# Fitting a minibinder to a MarR-type domain

How do we cover a surface that mixes oily side chains with polar and charged ones? The oily groups favor burial, while the others give up their water reluctantly unless offered a partner. That is the problem posed by our target, an HTH marR-type domain-containing protein from Paraburkholderia.

Here is the target: MALRRTGDLVIHEIDAGLSDFAVNFLQLSMLVAIASGRAHSPAGIAQKLDVDRAVVTRALDKLEANHFVQRRRSVDDRRNVLVSLTEPGAISFNKLCNVASAILRARLGKVPSGECEHLQCLLALVRGVSNV

And here is our starting binder, a helical protein of 85 residues: SKEKLKKVEKAIKELKKWYEKNKDFFAKMGLTFTKNIIIIVLAGLLTFEELKEFDEILDKVKSKEEMEKAFEAMEILAKILEKSQ

Predicted complex (target, then binder):
């Protein structure tokens, strides 16, 4: 059963559409979680997205370097790292979401299945391998 | 304004229709991925302030069987936002 491959094709389509913004699907998913107010820490982001915390931390490093997010220690408990969008990050967020939303609304049901899906998945993986 | 409020109702109706059109795709996915895809679509259709309330509804969904009720709750919220102008 090729359930994971179908999801991978969707992810690679979004990665391709976002490549000019230096943001991938995981990073966009993290920005949305932060923006929606339901995740405020690396641990909270990892739990919400069901992603390993080390992966989240590395993605946050890239997002912070590109000025999308900022991290600071909580005033109440300095062991807690708090994550928020920067002003440039909030401005860019609308554009990123418009692109990704349009891709998802237009293309989700058109991902190939069966043998055609396998070939398209391989092509998408070749394109996506260069962007980690 | 009335046009802005109608945009939220329209966005939720479009989202629900889109979800139903792609229900076979989502049946193959896990709940976390499904919720993530839905909230990204919403993020492209709603403002920051609106997104927070709709994500709260999605965050409470614990199984895919609850998704229809979640869309019903979103439709109700959209109508409440329209009336509170």
């Amino acid at each position: 059963m090729a359930l994971r491959r179908t999801g991978d094709l969707v992810i690679h389509e979004i990665d391709a559409g976002l490549s000019d913004f230096a943001v991938n699907f995981l990073q966009l998913s993290m920005l949305v979680a932060i923006a929606s107010g339901r995740a405020h820490s690396p641990a909270g982001i990892a739990q919400k997205l069901d992603v390993d915390r080390a992966v989240v931390t590395r993605a946050l490093d890239k997002l912070e370097a590109n000025h999308f997010v900022q991290r600071r220690r909580s005033v109440d408990d300095r062991r807690n790292v708090l994550v928020s969008l920067t002003e440039p990050g909030a401005i860019s967020f609308n554009k990123l979401c418009n692109v990704a939303s349009a891709i998802l609304r237009a293309r989700l049901g058109k991902v190939p299945s069966g043998e055609c899906e396998h070939l398209q998945c391989l092509l998408a993986l070749v394109r996506g391998v260069s962007n980690v | 304004s009335k046009e802005k409020l109608k945009k939220v109702e329209k966005a939720i109706k479009e989202l629900k229709k889109w979800y139903e059109k792609n229900k076979d795709f989502f049946a193959k996915m896990g709940l976390t991925f499904t919720k993530n895809i839905i909230i990204i679509v919403l993020a492209g259709l709603l403002t920051f302030e609106e997104l927070k309330e709709f994500d709260e509804i999605l965050d409470k969904v614990k199984s895919k069987e609850e998704m229809e009720k979640a869309f019903e709750a979103m439709e109700i919220l959209a109508k409440i936002l329209e009336k509170s102008q």

Every structure and every effect on binding you will meet is computed, with nothing measured. Each round applies a pair of changes to the running best, initially this starting design. Changed residues always belong to the binder, and the partners they touch belong to the target.

## Asparagine 22 to phenylalanine, isoleucine 40 to glutamate

Asn22, in the binder's first helix, touches Leu108 and hydrogen-bonds to the Gly109 backbone. Ile40, in the second, rests against target Phe25 and Leu104. Predicted binding is greatly reduced, and no reliable complex emerges. Burying glutamate among oily groups is a likely cause.

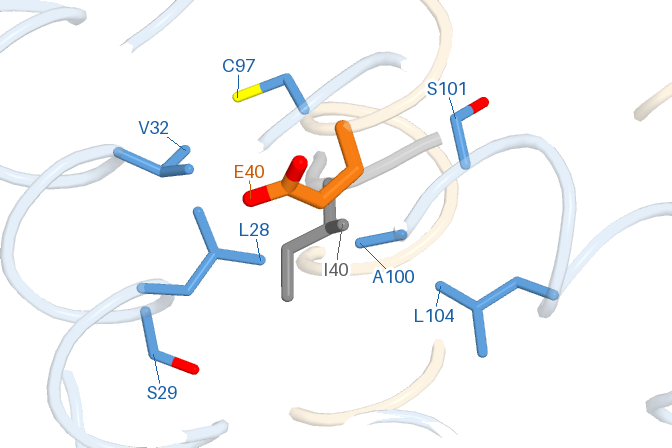
Isoleucine 40 (gray) to glutamate (orange), overlaid on the earlier pose, with target Leu28, Val32 and Leu104 (blue). Only one of the repeated predictions is pictured each time, with dashes for its possible hydrogen bonds; some don't hold up in repeat predictions, and the text doesn't count them.

## Asparagine 36 to phenylalanine, isoleucine 57 to valine

Asn36, in the second helix, hydrogen-bonds to Ser29, while Ile57, in the third, has no regular partner. The pair is predicted to be very harmful. The binder's placement becomes uncertain, perhaps because a bulky ring replaces a small polar group.

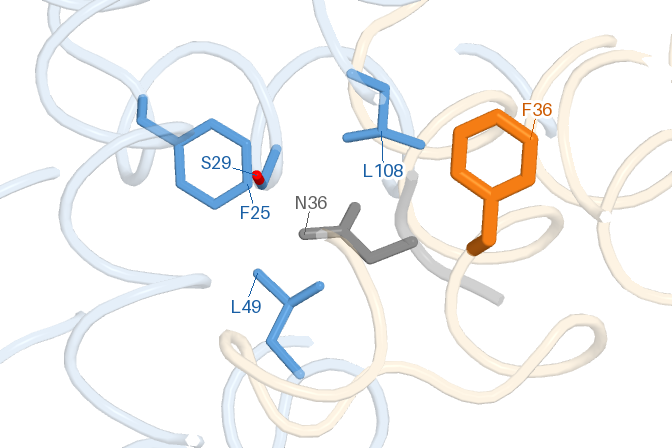
Asparagine 36 to phenylalanine, overlaid on the earlier pose, with target Phe25, Ser29 and Leu49.

## Phenylalanine 25 to valine, phenylalanine 48 to glutamate

The binder's first-helix Phe25 covers Thr6, Val10 and Leu108. Its third-helix Phe48 nestles among Ala35, Leu85, Ala90 and Phe93. Here predicted binding is reduced. Val25 only grazes Gly114 and Glu48 keeps just Ala35, suggesting lost hydrophobic burial at both sites.

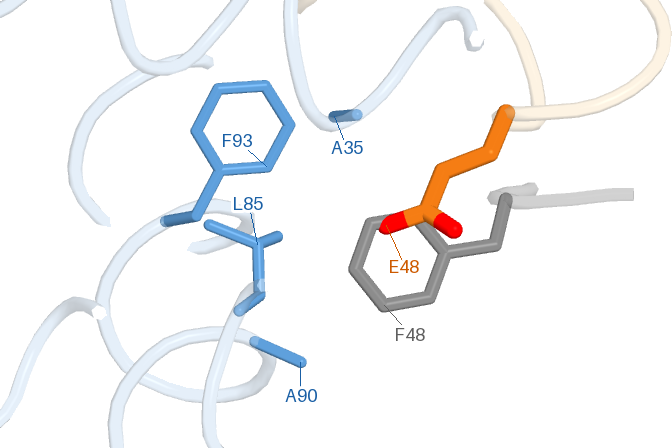
Phenylalanine 48 to glutamate, with target Ala35, Leu85, Ala90 and Phe93.

## Asparagine 36 to glutamine, lysine 52 to glycine

Asn36 has its hydrogen bond to Ser29, and Lys52, in the third helix, leans on target Ser36. Predicted binding is improved, making this the running best. Gln36 reaches Leu49, Gly52 skims Ser36 and Arg38, and binder Ile40 gains Leu28. Longer reach may help, as may removing a positive charge near Arg38, but we cannot separate the two.

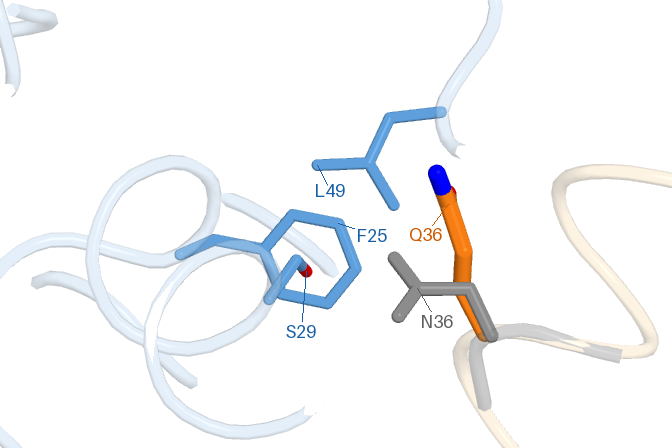
Asparagine 36 to glutamine, with target Phe25, Ser29 and Leu49.

## Phenylalanine 26 to tryptophan, glycine 52 to valine

Phe26, in the first helix, contacts Leu108, while Gly52 hardly meets Ser36 and Arg38. These changes are predicted to be strongly harmful. Val52 presses on Ser36, Trp26 only brushes Leu108, and binder Trp18 loses Leu104. Extra bulk may disturb how the helices sit.

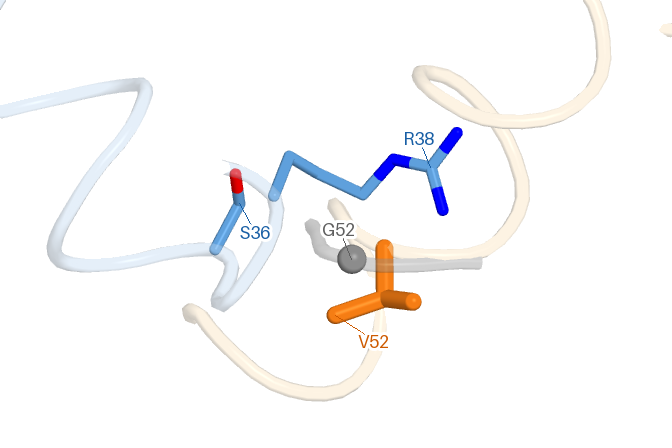
Glycine 52 to valine, beside target Ser36 and Arg38.

## Phenylalanine 25 to arginine, aspartate 55 to leucine

Binder Phe25 lies against Thr6, Val10 and Leu108. Asp55, in the third helix, hydrogen-bonds to Ser36, touches Arg38 and forms a salt bridge with Lys48. The result is reduced predicted binding. Arg25 finds a salt bridge to Glu117, but Leu55 retains only Arg38. The new charge pair apparently cannot repay the losses.

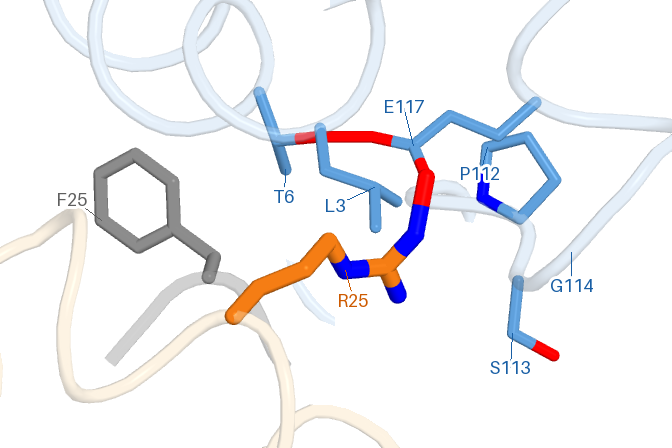
Phenylalanine 25 to arginine, with the old binder overlaid on the new pose, near target Leu3, Thr6 and Glu117.

## Isoleucine 39 to tryptophan, isoleucine 40 to leucine

In the second helix, Ile39 meets Val32, and Ile40 meets target Phe25, Leu28, Ala100 and Leu104. Predicted binding is sharply reduced. Trp39 adds Ala33, Lys48 and Leu49, but the binder shifts and Leu40 holds only Leu28. Shape seems to matter here, since both replacements are still hydrophobic.

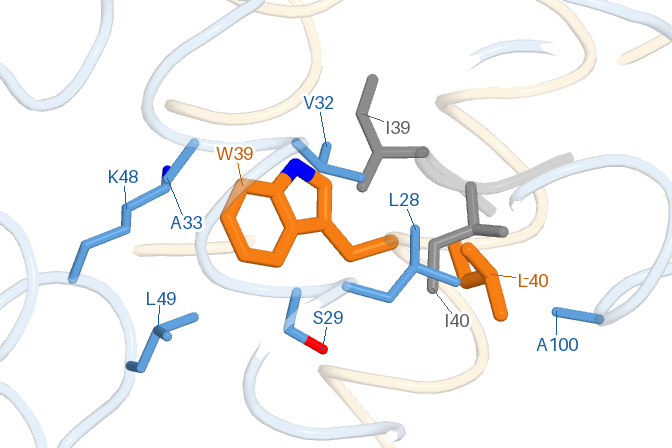
Isoleucine 39 to tryptophan and isoleucine 40 to leucine, with target Leu28, Val32 and Leu49.

## Phenylalanine 48 to glutamate, leucine 51 to glycine

Phe48 sits against Ala35, Leu85 and Phe93, and Leu51, a turn along, against Ser36. This combination is predicted to be severely harmful, leaving no trustworthy pose. It probably strips away hydrophobic cover, and glycine may also loosen the helix.

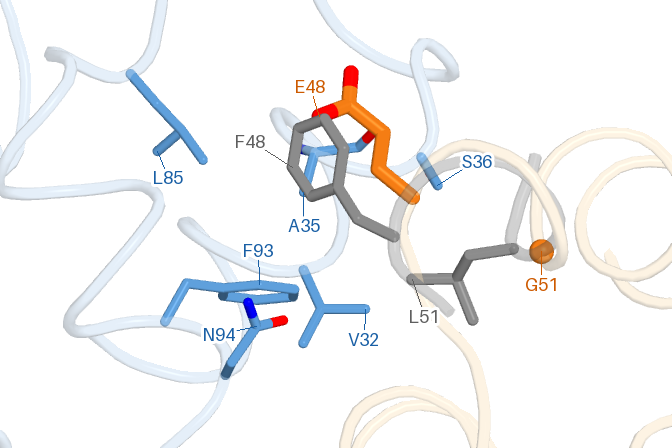
Phenylalanine 48 to glutamate and leucine 51 to glycine, overlaid on the earlier pose, with target Ala35, Ser36 and Phe93.

## Tryptophan 18 to phenylalanine, leucine 51 to methionine

Trp18, in the first helix, spans Leu104, Arg105 and Leu108 and hydrogen-bonds to the Leu104 backbone. Leu51 touches Ser36. Predicted binding is greatly reduced, with no dependable arrangement to inspect. A smaller ring or a more flexible chain may fill the space poorly.

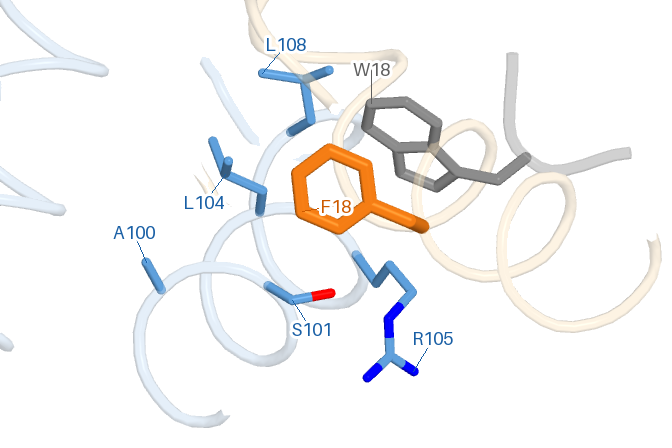
Tryptophan 18 to phenylalanine, overlaid on the earlier pose, with target Leu104, Arg105 and Leu108.

## Glutamine 36 to asparagine, leucine 45 to lysine

Gln36 contacts Leu49, while Leu45, ending the second helix, grazes Ser101 and Arg105. Predicted binding is essentially unchanged, and the running best stays. Asn36 makes only faint contacts, and Lys45 sits near the like-charged Arg105. This tolerance hints that glutamine is not essential at position 36.

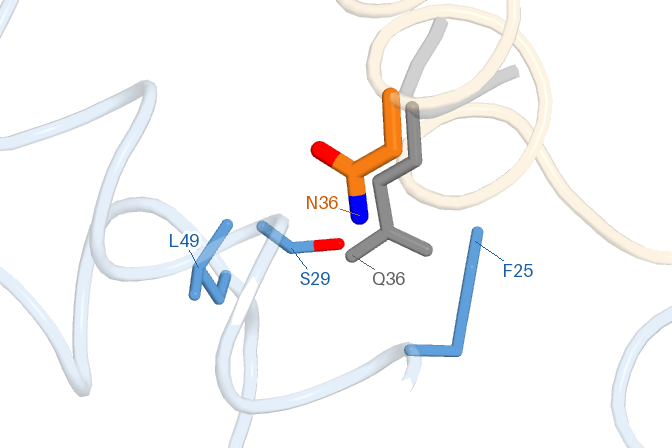
Glutamine 36 to asparagine, with target Phe25, Ser29 and Leu49.

## Phenylalanine 26 to leucine, aspartate 59 to asparagine

Phe26 rests on Leu108, and Asp59, in the third helix, forms salt bridges with Arg38 and Lys48. Together the changes are predicted to be harmful. Leu26 has no lasting contact, and Asn59 hydrogen-bonds to Lys48. Losing the ring or the charge plausibly outweighs a new salt bridge from binder Glu56 to Arg38.

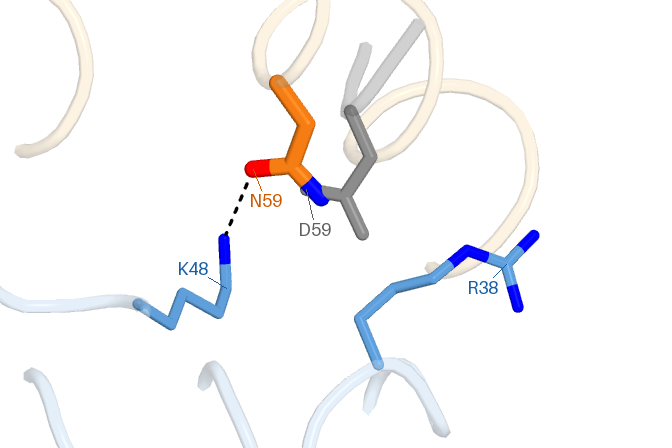
Aspartate 59 to asparagine, with target Arg38 and Lys48.

## Phenylalanine 48 to tyrosine, glycine 52 to isoleucine

Phe48 contacts Ala35, Leu85 and Phe93, while Gly52 scarcely reaches the target. Predicted binding is reduced. Tyr48 hydrogen-bonds to the Ala35 backbone but leaves Leu85 and Phe93, and Ile52 meets Ser36. The hydroxyl may draw the ring off its oily patch, or branching at 52 may fit badly.

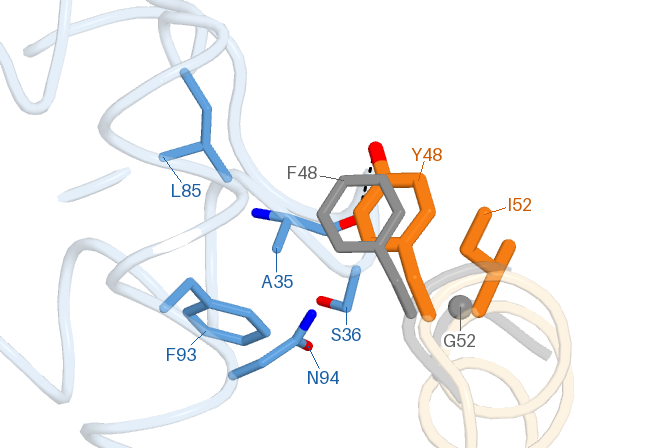
Phenylalanine 48 to tyrosine and glycine 52 to isoleucine, with target Ala35, Ser36, Leu85 and Phe93.

## Glutamate 14 to methionine, isoleucine 37 to proline

Glu14, in the first helix, has no consistent partner, whereas Ile37 lies on target Phe25 and Leu104. The pair is predicted to be very harmful, and the binder finds no convincing position. Proline, lacking a backbone amide hydrogen, probably disrupts the second helix.

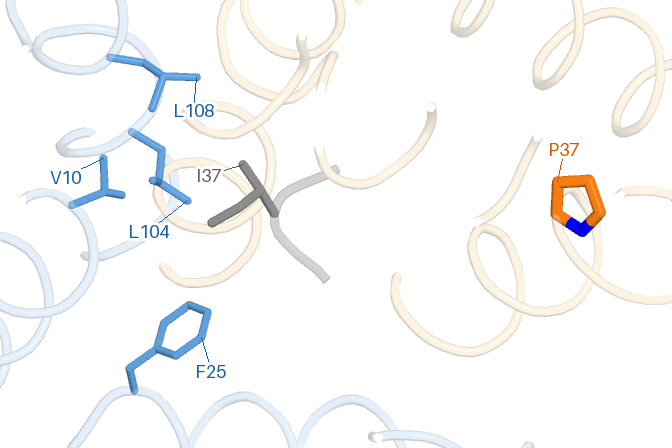
Isoleucine 37 to proline, overlaid on the earlier pose, with target Phe25 and Leu104.

## Asparagine 22 to histidine, aspartate 55 to tyrosine

Asn22 engages Leu108 and Gly109, and Asp55 engages Ser36, Arg38 and Lys48. We see much reduced predicted binding. His22 keeps its neighbors and Tyr55 adds Val32 and Ala33, yet both lose their hydrogen bonds, and the salt bridge goes too. Broader contact seems a poor substitute for polar pairing.

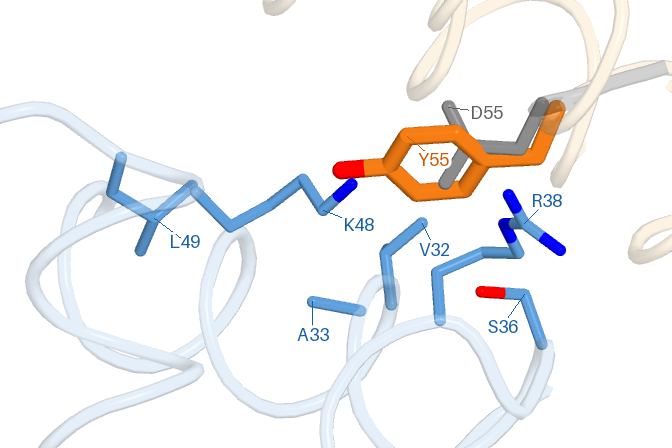
Aspartate 55 to tyrosine, with target Val32, Ser36, Arg38 and Lys48.

## Aspartate 55 to leucine, aspartate 59 to tyrosine

Both aspartates pair with Lys48, and Asp59 also pairs with Arg38. Replacing them is predicted to be highly harmful. Leu55 just brushes Val32 and Ser36, while Tyr59 lies against Ala33, Arg38 and Lys48. This positive patch likely needs the negative charge that has been removed.

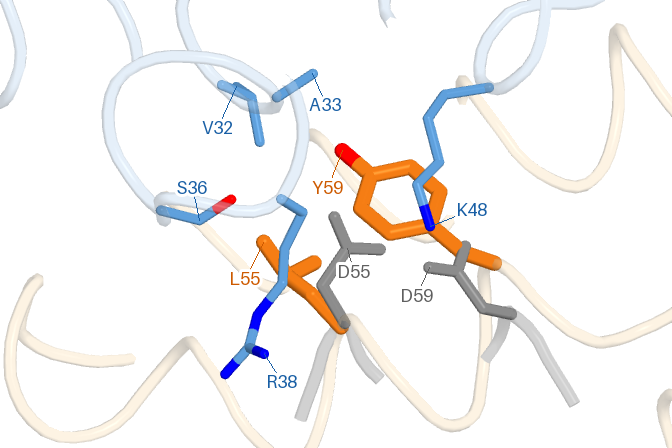
Aspartate 55 to leucine and aspartate 59 to tyrosine, with target Ser36, Arg38 and Lys48.

## Phenylalanine 25 to isoleucine, aspartate 59 to glutamine

Binder Phe25 covers Thr6, Val10 and Leu108, and Asp59 bridges Arg38 and Lys48. In this round predicted binding is reduced. The binder moves, and neither new residue holds a steady contact, suggesting that the ring, the charge or both help to seat it.

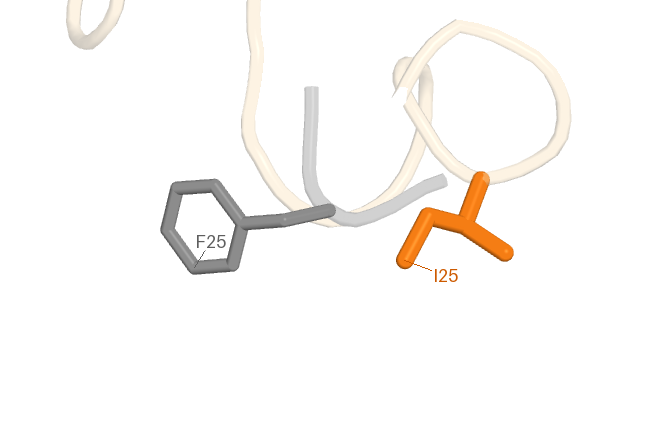
Phenylalanine 25 to isoleucine, with the old binder overlaid on the new pose and no target residue close enough to draw.

## Valine 41 to threonine, alanine 43 to glycine

In the second helix, Val41 touches Leu104 and Arg105 and hydrogen-bonds through its backbone to Ser101. Ala43 touches Cys97. The pair is predicted to be helpful and joins the running best. Thr41 rests on Ser101, the Gly43 backbone hydrogen-bonds to Asn94, and binder Leu51 regains Phe93. A better local fit may outweigh the hydrogen bonds lost by binder Trp18 and Asn22, though neither change can be credited alone.

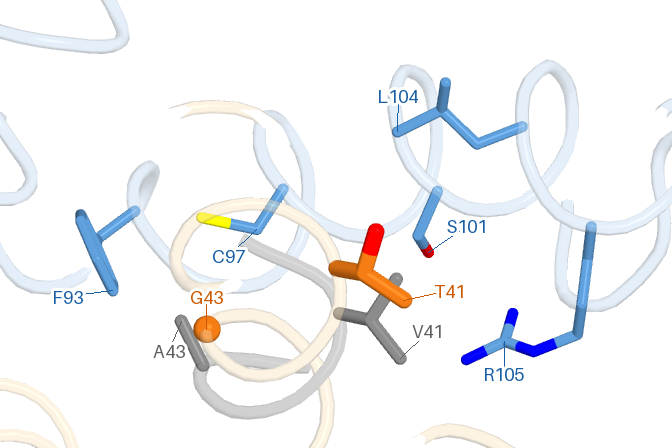
Valine 41 to threonine and alanine 43 to glycine, with target Cys97, Ser101 and Leu104.

## Aspartate 55 to lysine, glutamate 56 to aspartate

Asp55 bonds with Ser36 and Lys48, and both it and Glu56 touch Arg38. Predicted binding is drastically reduced, and no credible complex forms. Repulsion between the new lysine and the target's positive patch is the likeliest explanation.

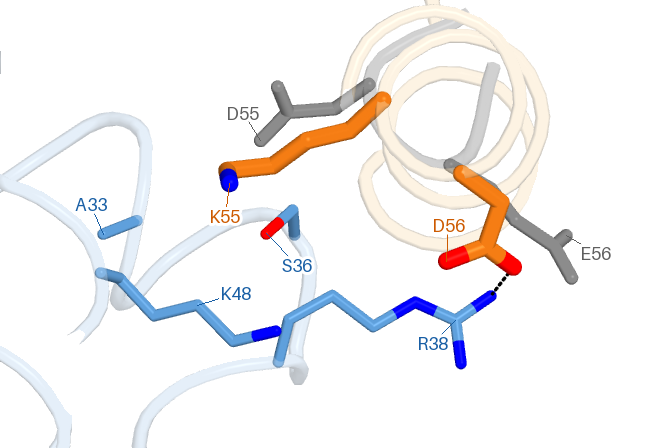
Aspartate 55 to lysine and glutamate 56 to aspartate, with target Ser36, Arg38 and Lys48.

## Glutamate 14 to threonine, threonine 32 to lysine

Glu14 now grazes Arg105, and Thr32, in the second helix, contacts Leu49. These changes are predicted to be harmless, but are not carried forward. Thr14 has no stable partner, and Lys32 forms a salt bridge with Asp50. Binder Gln36 loses Leu49, which may offset that gain.

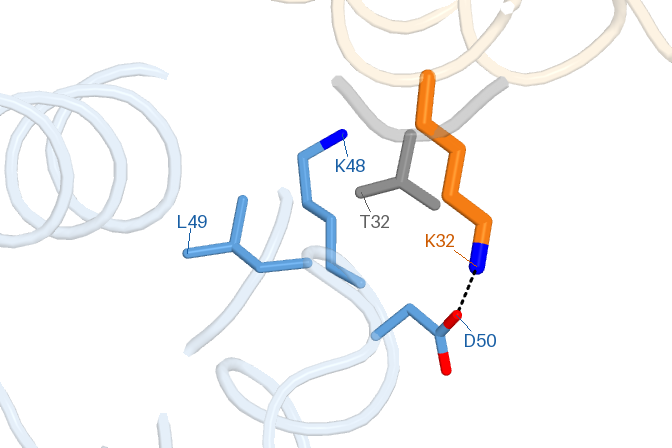
Threonine 32 to lysine, with target Lys48, Leu49 and Asp50.

## What this target wants

The best design overall carries asparagine 36 to glutamine, valine 41 to threonine, alanine 43 to glycine and lysine 52 to glycine. Its predicted binding is greatly improved over the start, and its interface is modelled with confidence.

Here is its sequence: SKEKLKKVEKAIKELKKWYEKNKDFFAKMGLTFTKQIIIITLGGLLTFEELGEFDEILDKVKSKEEMEKAFEAMEILAKILEKSQ

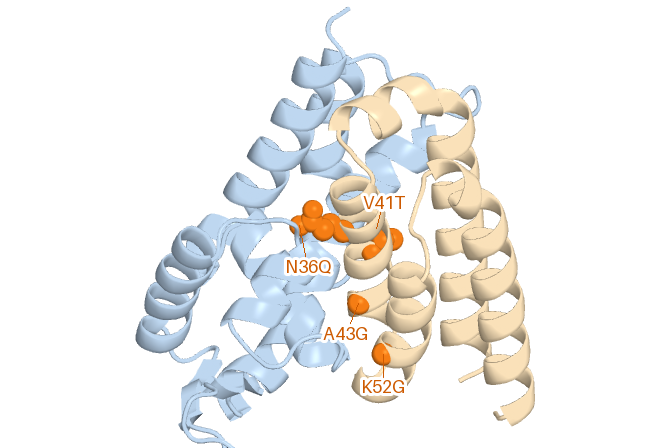
The whole final complex, with the target pale blue, the binder pale orange and side chains that differ from the start as orange spheres.

Because the changes come in pairs, lessons about single positions remain inferences. The predictions favor a closely fitted hydrophobic face. Binder Trp18 lies on Leu104 and Leu108, binder Phe25 on Thr6 and Gly7, and binder Phe48 and Leu51 around Phe93. Between them, binder Phe33, Ile37, Ile39 and Ile40 cover the target's Phe25, Leu28 and Val32.

They also favor aspartates at binder positions 55 and 59, facing target Arg38 and Lys48, along with an amide at 36, threonine at 41, and glycines at 43 and 52. They disfavor charge at 40 or 48, proline in the second helix, large rings at 36 or 39, branching at 52, and replacing the existing aromatics or those aspartates, even where the replacement touches more of the target.